The target is ribonuclease VapC from Solirubrobacterales, and the sequence shown may be a single domain of the protein. VapC enzymes are typically the toxins of bacterial toxin-antitoxin pairs.

Target sequence: MGVALLDSSVVIAFLNGDDALHRAADRTVREVAREHGLAVSAVTIAEVLTGAKLGHHDETIMRRFLSEIVGARFPVEEQVAERAAELRAANRALRTPDALILATGDLHADVVVTGDAGWAKVRDVGCAIVAIDG

The site is mostly helical. On the target, the hydrophobic residues Phe14, Leu15, Val29, Ala33, Ile61, Phe65 and Ile69 are accompanied by polar Thr60 and charged Arg30, Arg34, Asp58, Arg64 and Glu68. The starting design is a 92-residue minibinder that meets this surface chiefly through its second helix.

Starting design: MTKEEYKELFEKKNKEFKELVEEFNKIPKGKPEEKKKVIEDMKNIVIDMQIIYGLLADSKDDEAYIKKMKAIIELNEKKIEELEKLLEKENQ

The predicted pose of the binder on its target:
Amino acid sequence: MGVALLDSSVVIAFLNGDDALHRAADRTVREVAREHGLAVSAVTIAEVLTGAKLGHHDETIMRRFLSEIVGARFPVEEQVAERAAELRAANRALRTPDALILATGDLHADVVVTGDAGWAKVRDVGCAIVAIDG
Amino acid sequence: MTKEEYKELFEKKNKEFKELVEEFNKIPKGKPEEKKKVIEDMKNIVIDMQIIYGLLADSKDDEAYIKKMKAIIELNEKKIEELEKLLEKENQ
């Protein structure tokens, strides 16, 4: 059994039926959940809850998913930060929040599921990257 | 979490829902805020069950179980509505 790490765009799209990527996220999350435990980074938690607190998404549904359904919530420990720095050095356009999620995936997951197709081009990531298709 | 583990989680959530119904029924009249808190907890459990249903709903080899899950969720939603109406009547 593997681990599938979800980024914030996937969590939002999966739980929000009005999201333009809802059907793609729904299909992909269900597919990865067949063989993987679902996980998120603390960075993803921060991003999802920020949007909810700004009124962009339903906070209750997001909190229930993150606390009750997701099997693992990975902190940003020093090892993750160090790996993120290596990824940023190798990928100069990569922003710190994205690097932290990808580093979490590299260290703790078998696949990262993302709404950002550009992540498939990130160099030196040691796990699979699956972009949801619109 | 495997498909069987999600089914187990769904069953656990349904058990918790039934326990909340019993808790609601034990709270005396004149304590509407305590009853409202239990209803909110019941609604959160239904949300959890709906999310699990969404993770499993496309499983063709378990169509009967998936249909049962949906029926249980609908029954629990109706129970919440019933208890909300009872609480409204108690406060009048």

All structures and binding outcomes described here come from computation, not measurement. Each variant changes one binder residue in the current lead, initially the starting design, and is compared with that lead.

## Variant 1: Asp48→Ile

With Asp48→Ile in the second helix, predicted affinity increases. The aspartate formed a salt bridge with target Arg64 but also lay against the like-charged Glu68. Isoleucine gives up both interactions and rests against Arg64, whose long stem offers nonpolar surface. Relief of the repulsion and better packing probably both help. Other contacts rearrange too, with binder Met1 and Tyr6 now reaching target Ile69. This variant becomes the current lead.

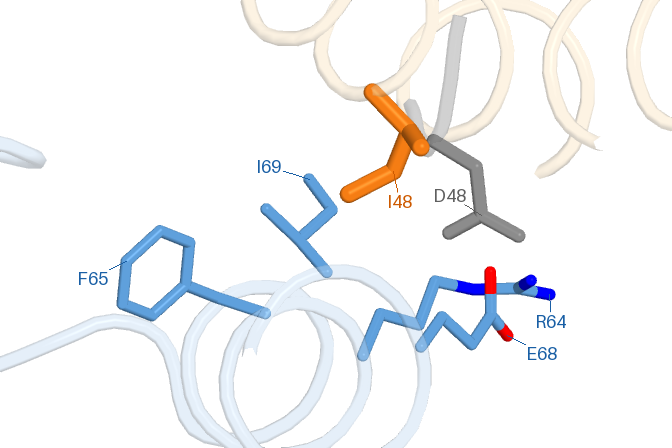
Asp48→Ile beside target Arg64, Phe65, Glu68 and Ile69, with the old side chain gray, the new one orange and target residues blue. Dashes in these pictures mark polar contacts in a single prediction; the text follows the consensus of the predictions, so the two can differ.

## Variant 2: Asn44→His

Asn44→His, a turn earlier in that helix, increases predicted affinity. Asparagine touched only target Ile61. Histidine keeps that contact, adds Thr60 and hydrogen-bonds to the target's Asp58. A ring with both a flat face and a hydrogen-bond donor seems suited to this partly polar spot. His44 is carried forward alongside Ile48.

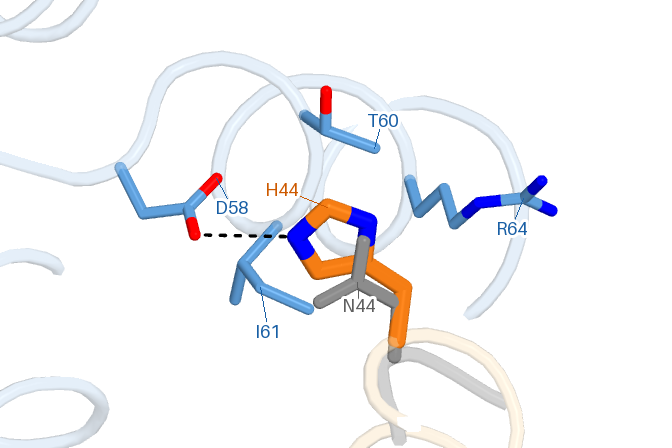
Asn44→His with target Asp58, Thr60, Ile61 and Arg64.

## Variant 3: Ile51→Met

Predicted affinity decreases with Ile51→Met. From the second helix, isoleucine nestles among target Phe14, Leu15, Phe65 and Ile69, whereas methionine retains only Leu15. Both are hydrophobic, so the branched shape probably fits this patch better than a flexible, linear chain. Ile51 stays.

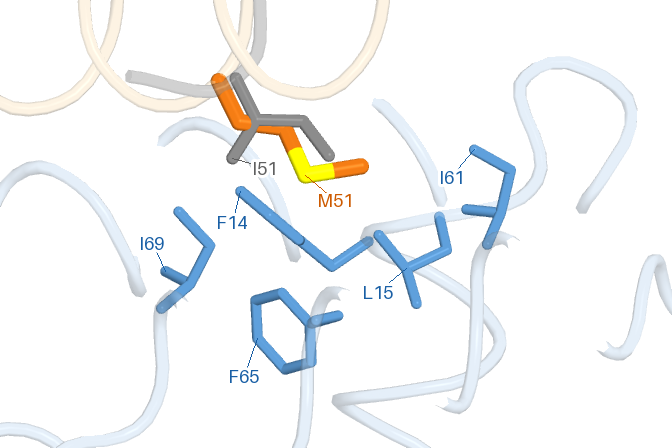
Ile51→Met among target Phe14, Leu15, Ile61, Phe65 and Ile69.

## Variant 4: Ile47→His

Ile47→His leaves predicted affinity about the same. Either side chain leans on target Ile61 from the second helix, suggesting that this contact does not require an aliphatic residue. Binder His44 sits more snugly against target Asp58, while a backbone hydrogen bond from binder Gly54 to target Arg30 disappears. The current lead keeps Ile47.

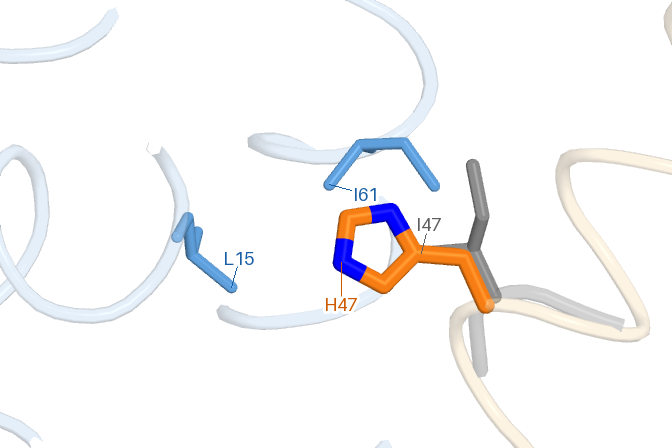
Ile47→His near target Leu15 and Ile61.

## Variant 5: Ile48→Gly

After Ile48→Gly, predicted affinity decreases sharply. The isoleucine lay against target Arg64, but the glycine variant cannot be placed reliably on the target, so its contacts are unknown. Glycine removes the packing surface and tends to destabilize helices, and either could be responsible. Simply having no charge here is apparently not enough. Ile48 is retained.

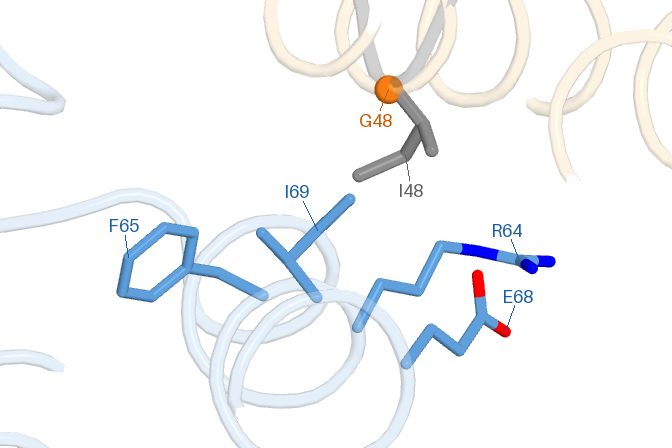
Ile48→Gly, laid onto the earlier design's pose, with target Arg64, Phe65, Glu68 and Ile69.

## Variant 6: Ala57→Glu

At the end of the second helix, Ala57→Glu makes no appreciable difference to predicted affinity. Alanine has no consistent partner on the target, while glutamate forms a salt bridge with Arg30. The pairing may only repay the cost of displacing water and restraining flexible side chains. The change is not kept.

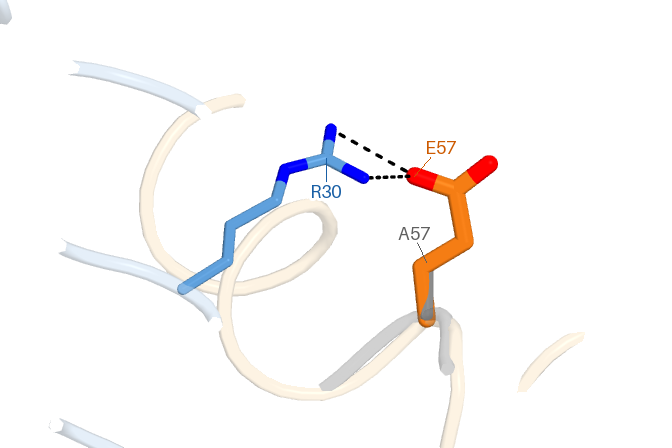
Ala57→Glu with target Arg30.

## Variant 7: Leu55→Val

Leu55→Val brings a large decrease in predicted affinity. Late in the second helix, leucine grazes target Phe14, Val29, Arg30, Ala33 and Ile69; the shorter valine settles on Ala33 alone. Binder Tyr6 loses its hold on target Ile69 and binder Gly54 its hydrogen bond to target Arg30, although new contacts form with target Ile61 and Arg34. Leucine's reach and stronger helix preference may keep the whole binder seated. Leu55 remains.

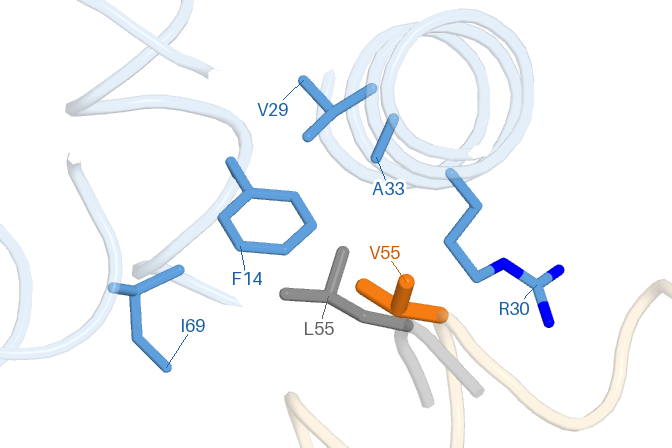
Leu55→Val among target Phe14, Val29, Arg30, Ala33 and Ile69.

## Variant 8: Met1→Ile

Predicted affinity decreases when Met1→Ile alters the binder's N-terminus. Methionine lies against target Ile69, and isoleucine touches both Ile69 and Gly71. Since no contact is lost, the contacts do not explain this result. The current lead keeps its methionine.

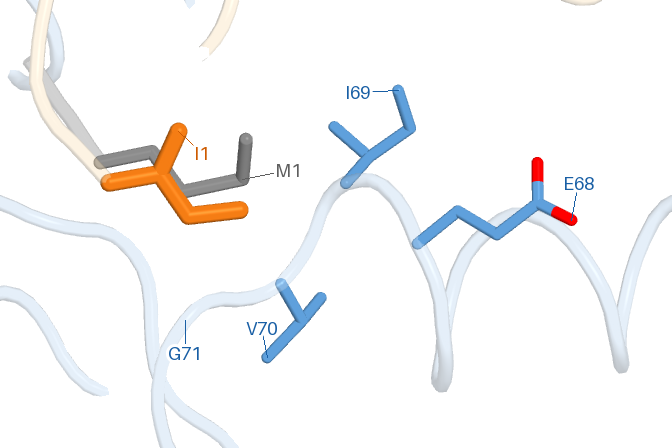
Met1→Ile beside target Glu68, Ile69, Val70 and Gly71.

## Variant 9: Gly54→Tyr

For Gly54→Tyr in the second helix, predicted affinity decreases steeply. The glycine backbone hydrogen-bonds to target Arg30, while tyrosine loses that bond and only brushes target Asp26 and Arg30. Binder Asp58 gains a salt bridge with target Arg30 and contact with Arg34, without making up the difference. Ile47→His lost the same hydrogen bond at no evident cost, so the ring's bulk hindering a close approach is the likelier cause. Gly54 stays.

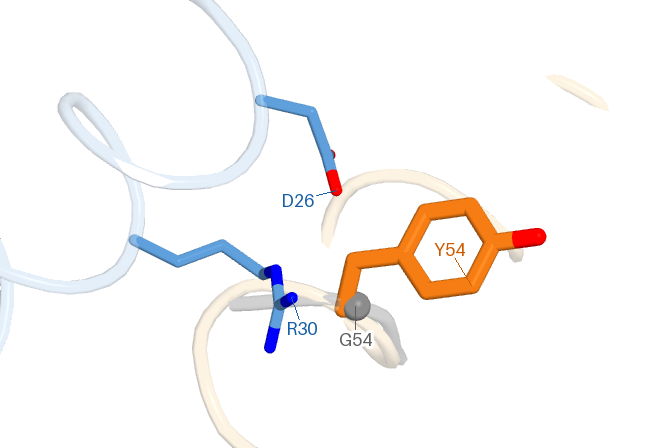
Gly54→Tyr near target Asp26 and Arg30.

## Variant 10: Ile45→Val

Ile45→Val increases predicted affinity. Both residues make only glancing contact with target Arg64 from the second helix. The difference appears on the first helix, where binder Glu16 now forms a salt bridge with Arg64. The smaller valine may leave room for this pairing, an indirect effect. Val45 joins His44 and Ile48 in the current lead.

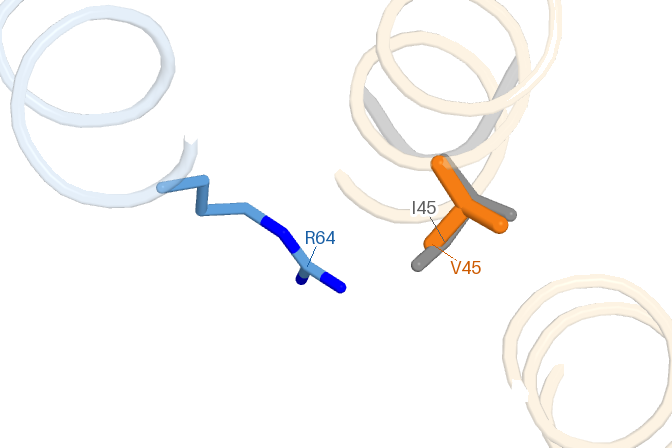
Ile45→Val beside target Arg64.

## Variant 11: Ile47→Val

Predicted affinity is essentially unchanged by Ile47→Val. Valine maintains the contact with target Ile61 despite being a carbon smaller. Together with the histidine result, this suggests a tolerant position. The change is not adopted.

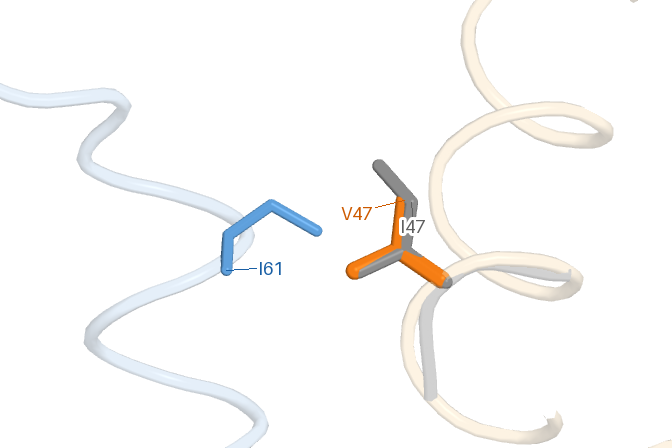
Ile47→Val with target Ile61.

## Variant 12: Glu16→Trp

With Glu16→Trp in the first helix, predicted affinity decreases greatly. The salt bridge to target Arg64 is gone, and tryptophan finds no lasting contact to replace it. Although aromatic rings can stack with arginine, this position seems better served by a negative charge. Glu16 is kept.

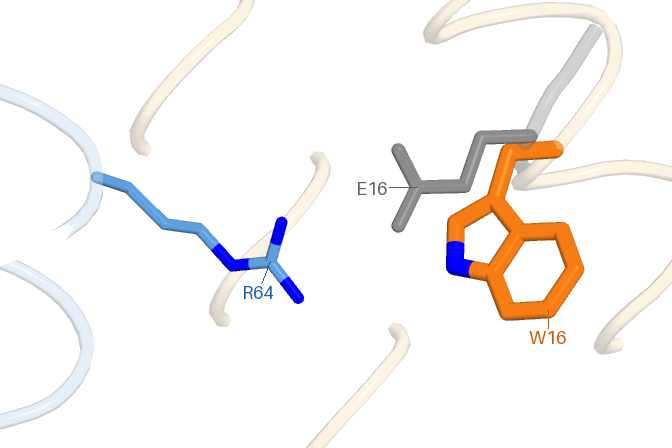
Glu16→Trp near target Arg64.

## Variant 13: Ile48→Glu

Ile48→Glu causes a major decrease in predicted affinity. Isoleucine now contacts both Arg64 and Ile69 on the target. Glutamate still lies along Arg64 and forms a salt bridge with it, but loses Ile69 and approaches the negative Glu68, much as the original aspartate did. Repulsion and lost hydrophobic contact probably outweigh both that bridge and the gains elsewhere, binder Leu9 with target Ile69 and binder Asp58 with target Arg30. Ile48 stays.

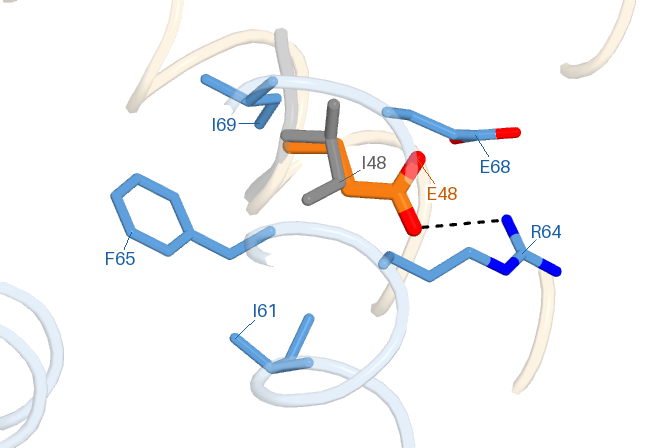
Ile48→Glu with target Ile61, Arg64, Phe65, Glu68 and Ile69.

## Variant 14: His44→Glu

Predicted affinity decreases sharply with His44→Glu. Contact with target Thr60 and Ile61 survives, but the hydrogen bond to target Asp58 gives way to neighboring negative charges. This suggests that histidine's advantage over both glutamate and asparagine lies largely in its pairing with the aspartate. His44 is retained.

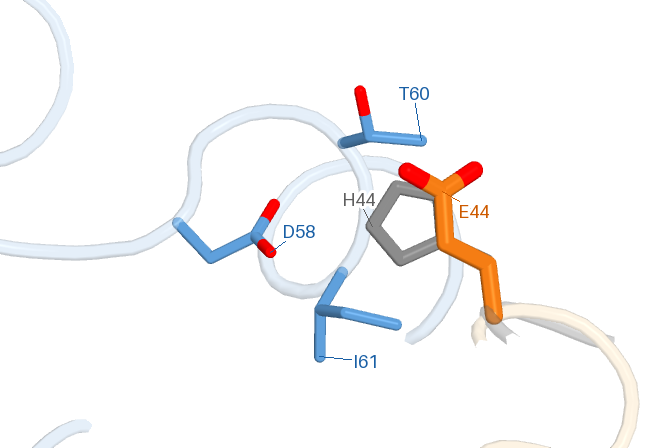
His44→Glu beside target Asp58, Thr60 and Ile61.

## Variant 15: Glu11→Asp

Glu11→Asp leaves predicted affinity roughly where it was. Neither residue engages the target consistently from this part of the first helix, and the charge is conserved, so little effect is unsurprising. The current lead keeps Glu11.

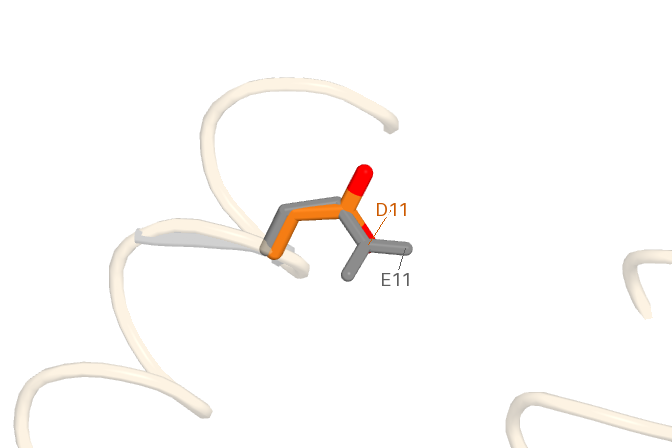
Glu11→Asp, with no target residue close enough to be drawn.

## Variant 16: Glu16→Pro

With Glu16→Pro, predicted affinity decreases. Like tryptophan, proline gives up the salt bridge with target Arg64 and makes no stable contact of its own, which points to the lost charge pair as a shared cause. Proline may also distort the first helix, though the contacts do not explain why it costs less than tryptophan. Glu16 remains.

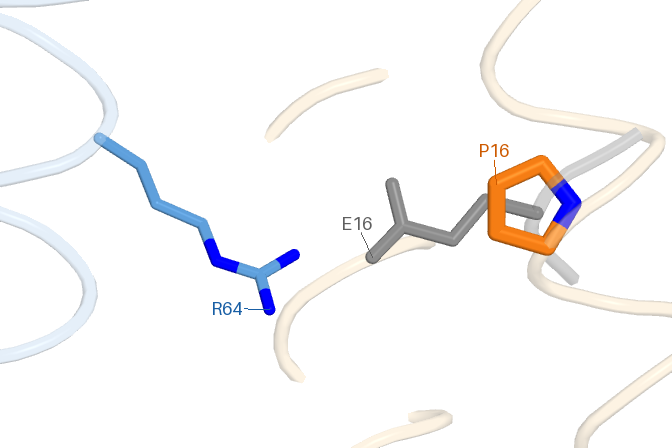
Glu16→Pro near target Arg64.

## The final design

The best design overall carries Asn44→His, Ile45→Val and Asp48→Ile. Its predicted affinity is far higher than that of the starting design, and its interface is modelled with confidence.

Final design: MTKEEYKELFEKKNKEFKELVEEFNKIPKGKPEEKKKVIEDMKHVVIIMQIIYGLLADSKDDEAYIKKMKAIIELNEKKIEELEKLLEKENQ

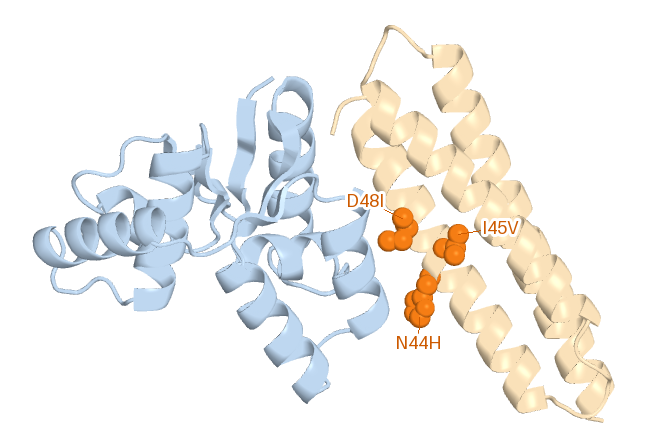
The whole final complex, with the target pale blue, the binder pale orange and the side chains that differ from the start as orange spheres.

## What the target wants

The predictions favor a hydrophobic center on the binder's second helix. Branched, nonpolar Ile48 lies against target Arg64 and Ile69, while Ile51 covers target Phe14, Phe65 and Ile69. Binder Ile52, Met1 and Tyr6 also gather around Ile69, with the tyrosine hydrogen-bonding to its backbone. Leucine is preferred to valine at binder position 55, glycine to tyrosine at 54, and methionine to isoleucine at 1.

Around this center, the predictions favor specific polar partners: a histidine at 44 to hydrogen-bond with target Asp58, and a glutamate at 16 to pair with target Arg64, apparently helped by the smaller valine at 45. Binder positions 11, 47 and 57 tolerate the substitutions tried.

The changes to avoid, by these predictions, are acids at 44 or 48, where they meet the target's own acids, glycine at 48, methionine at 51, and loss of the charge at 16. A new salt bridge is no guarantee of higher predicted affinity, especially when it replaces hydrophobic contact or brings like charges together.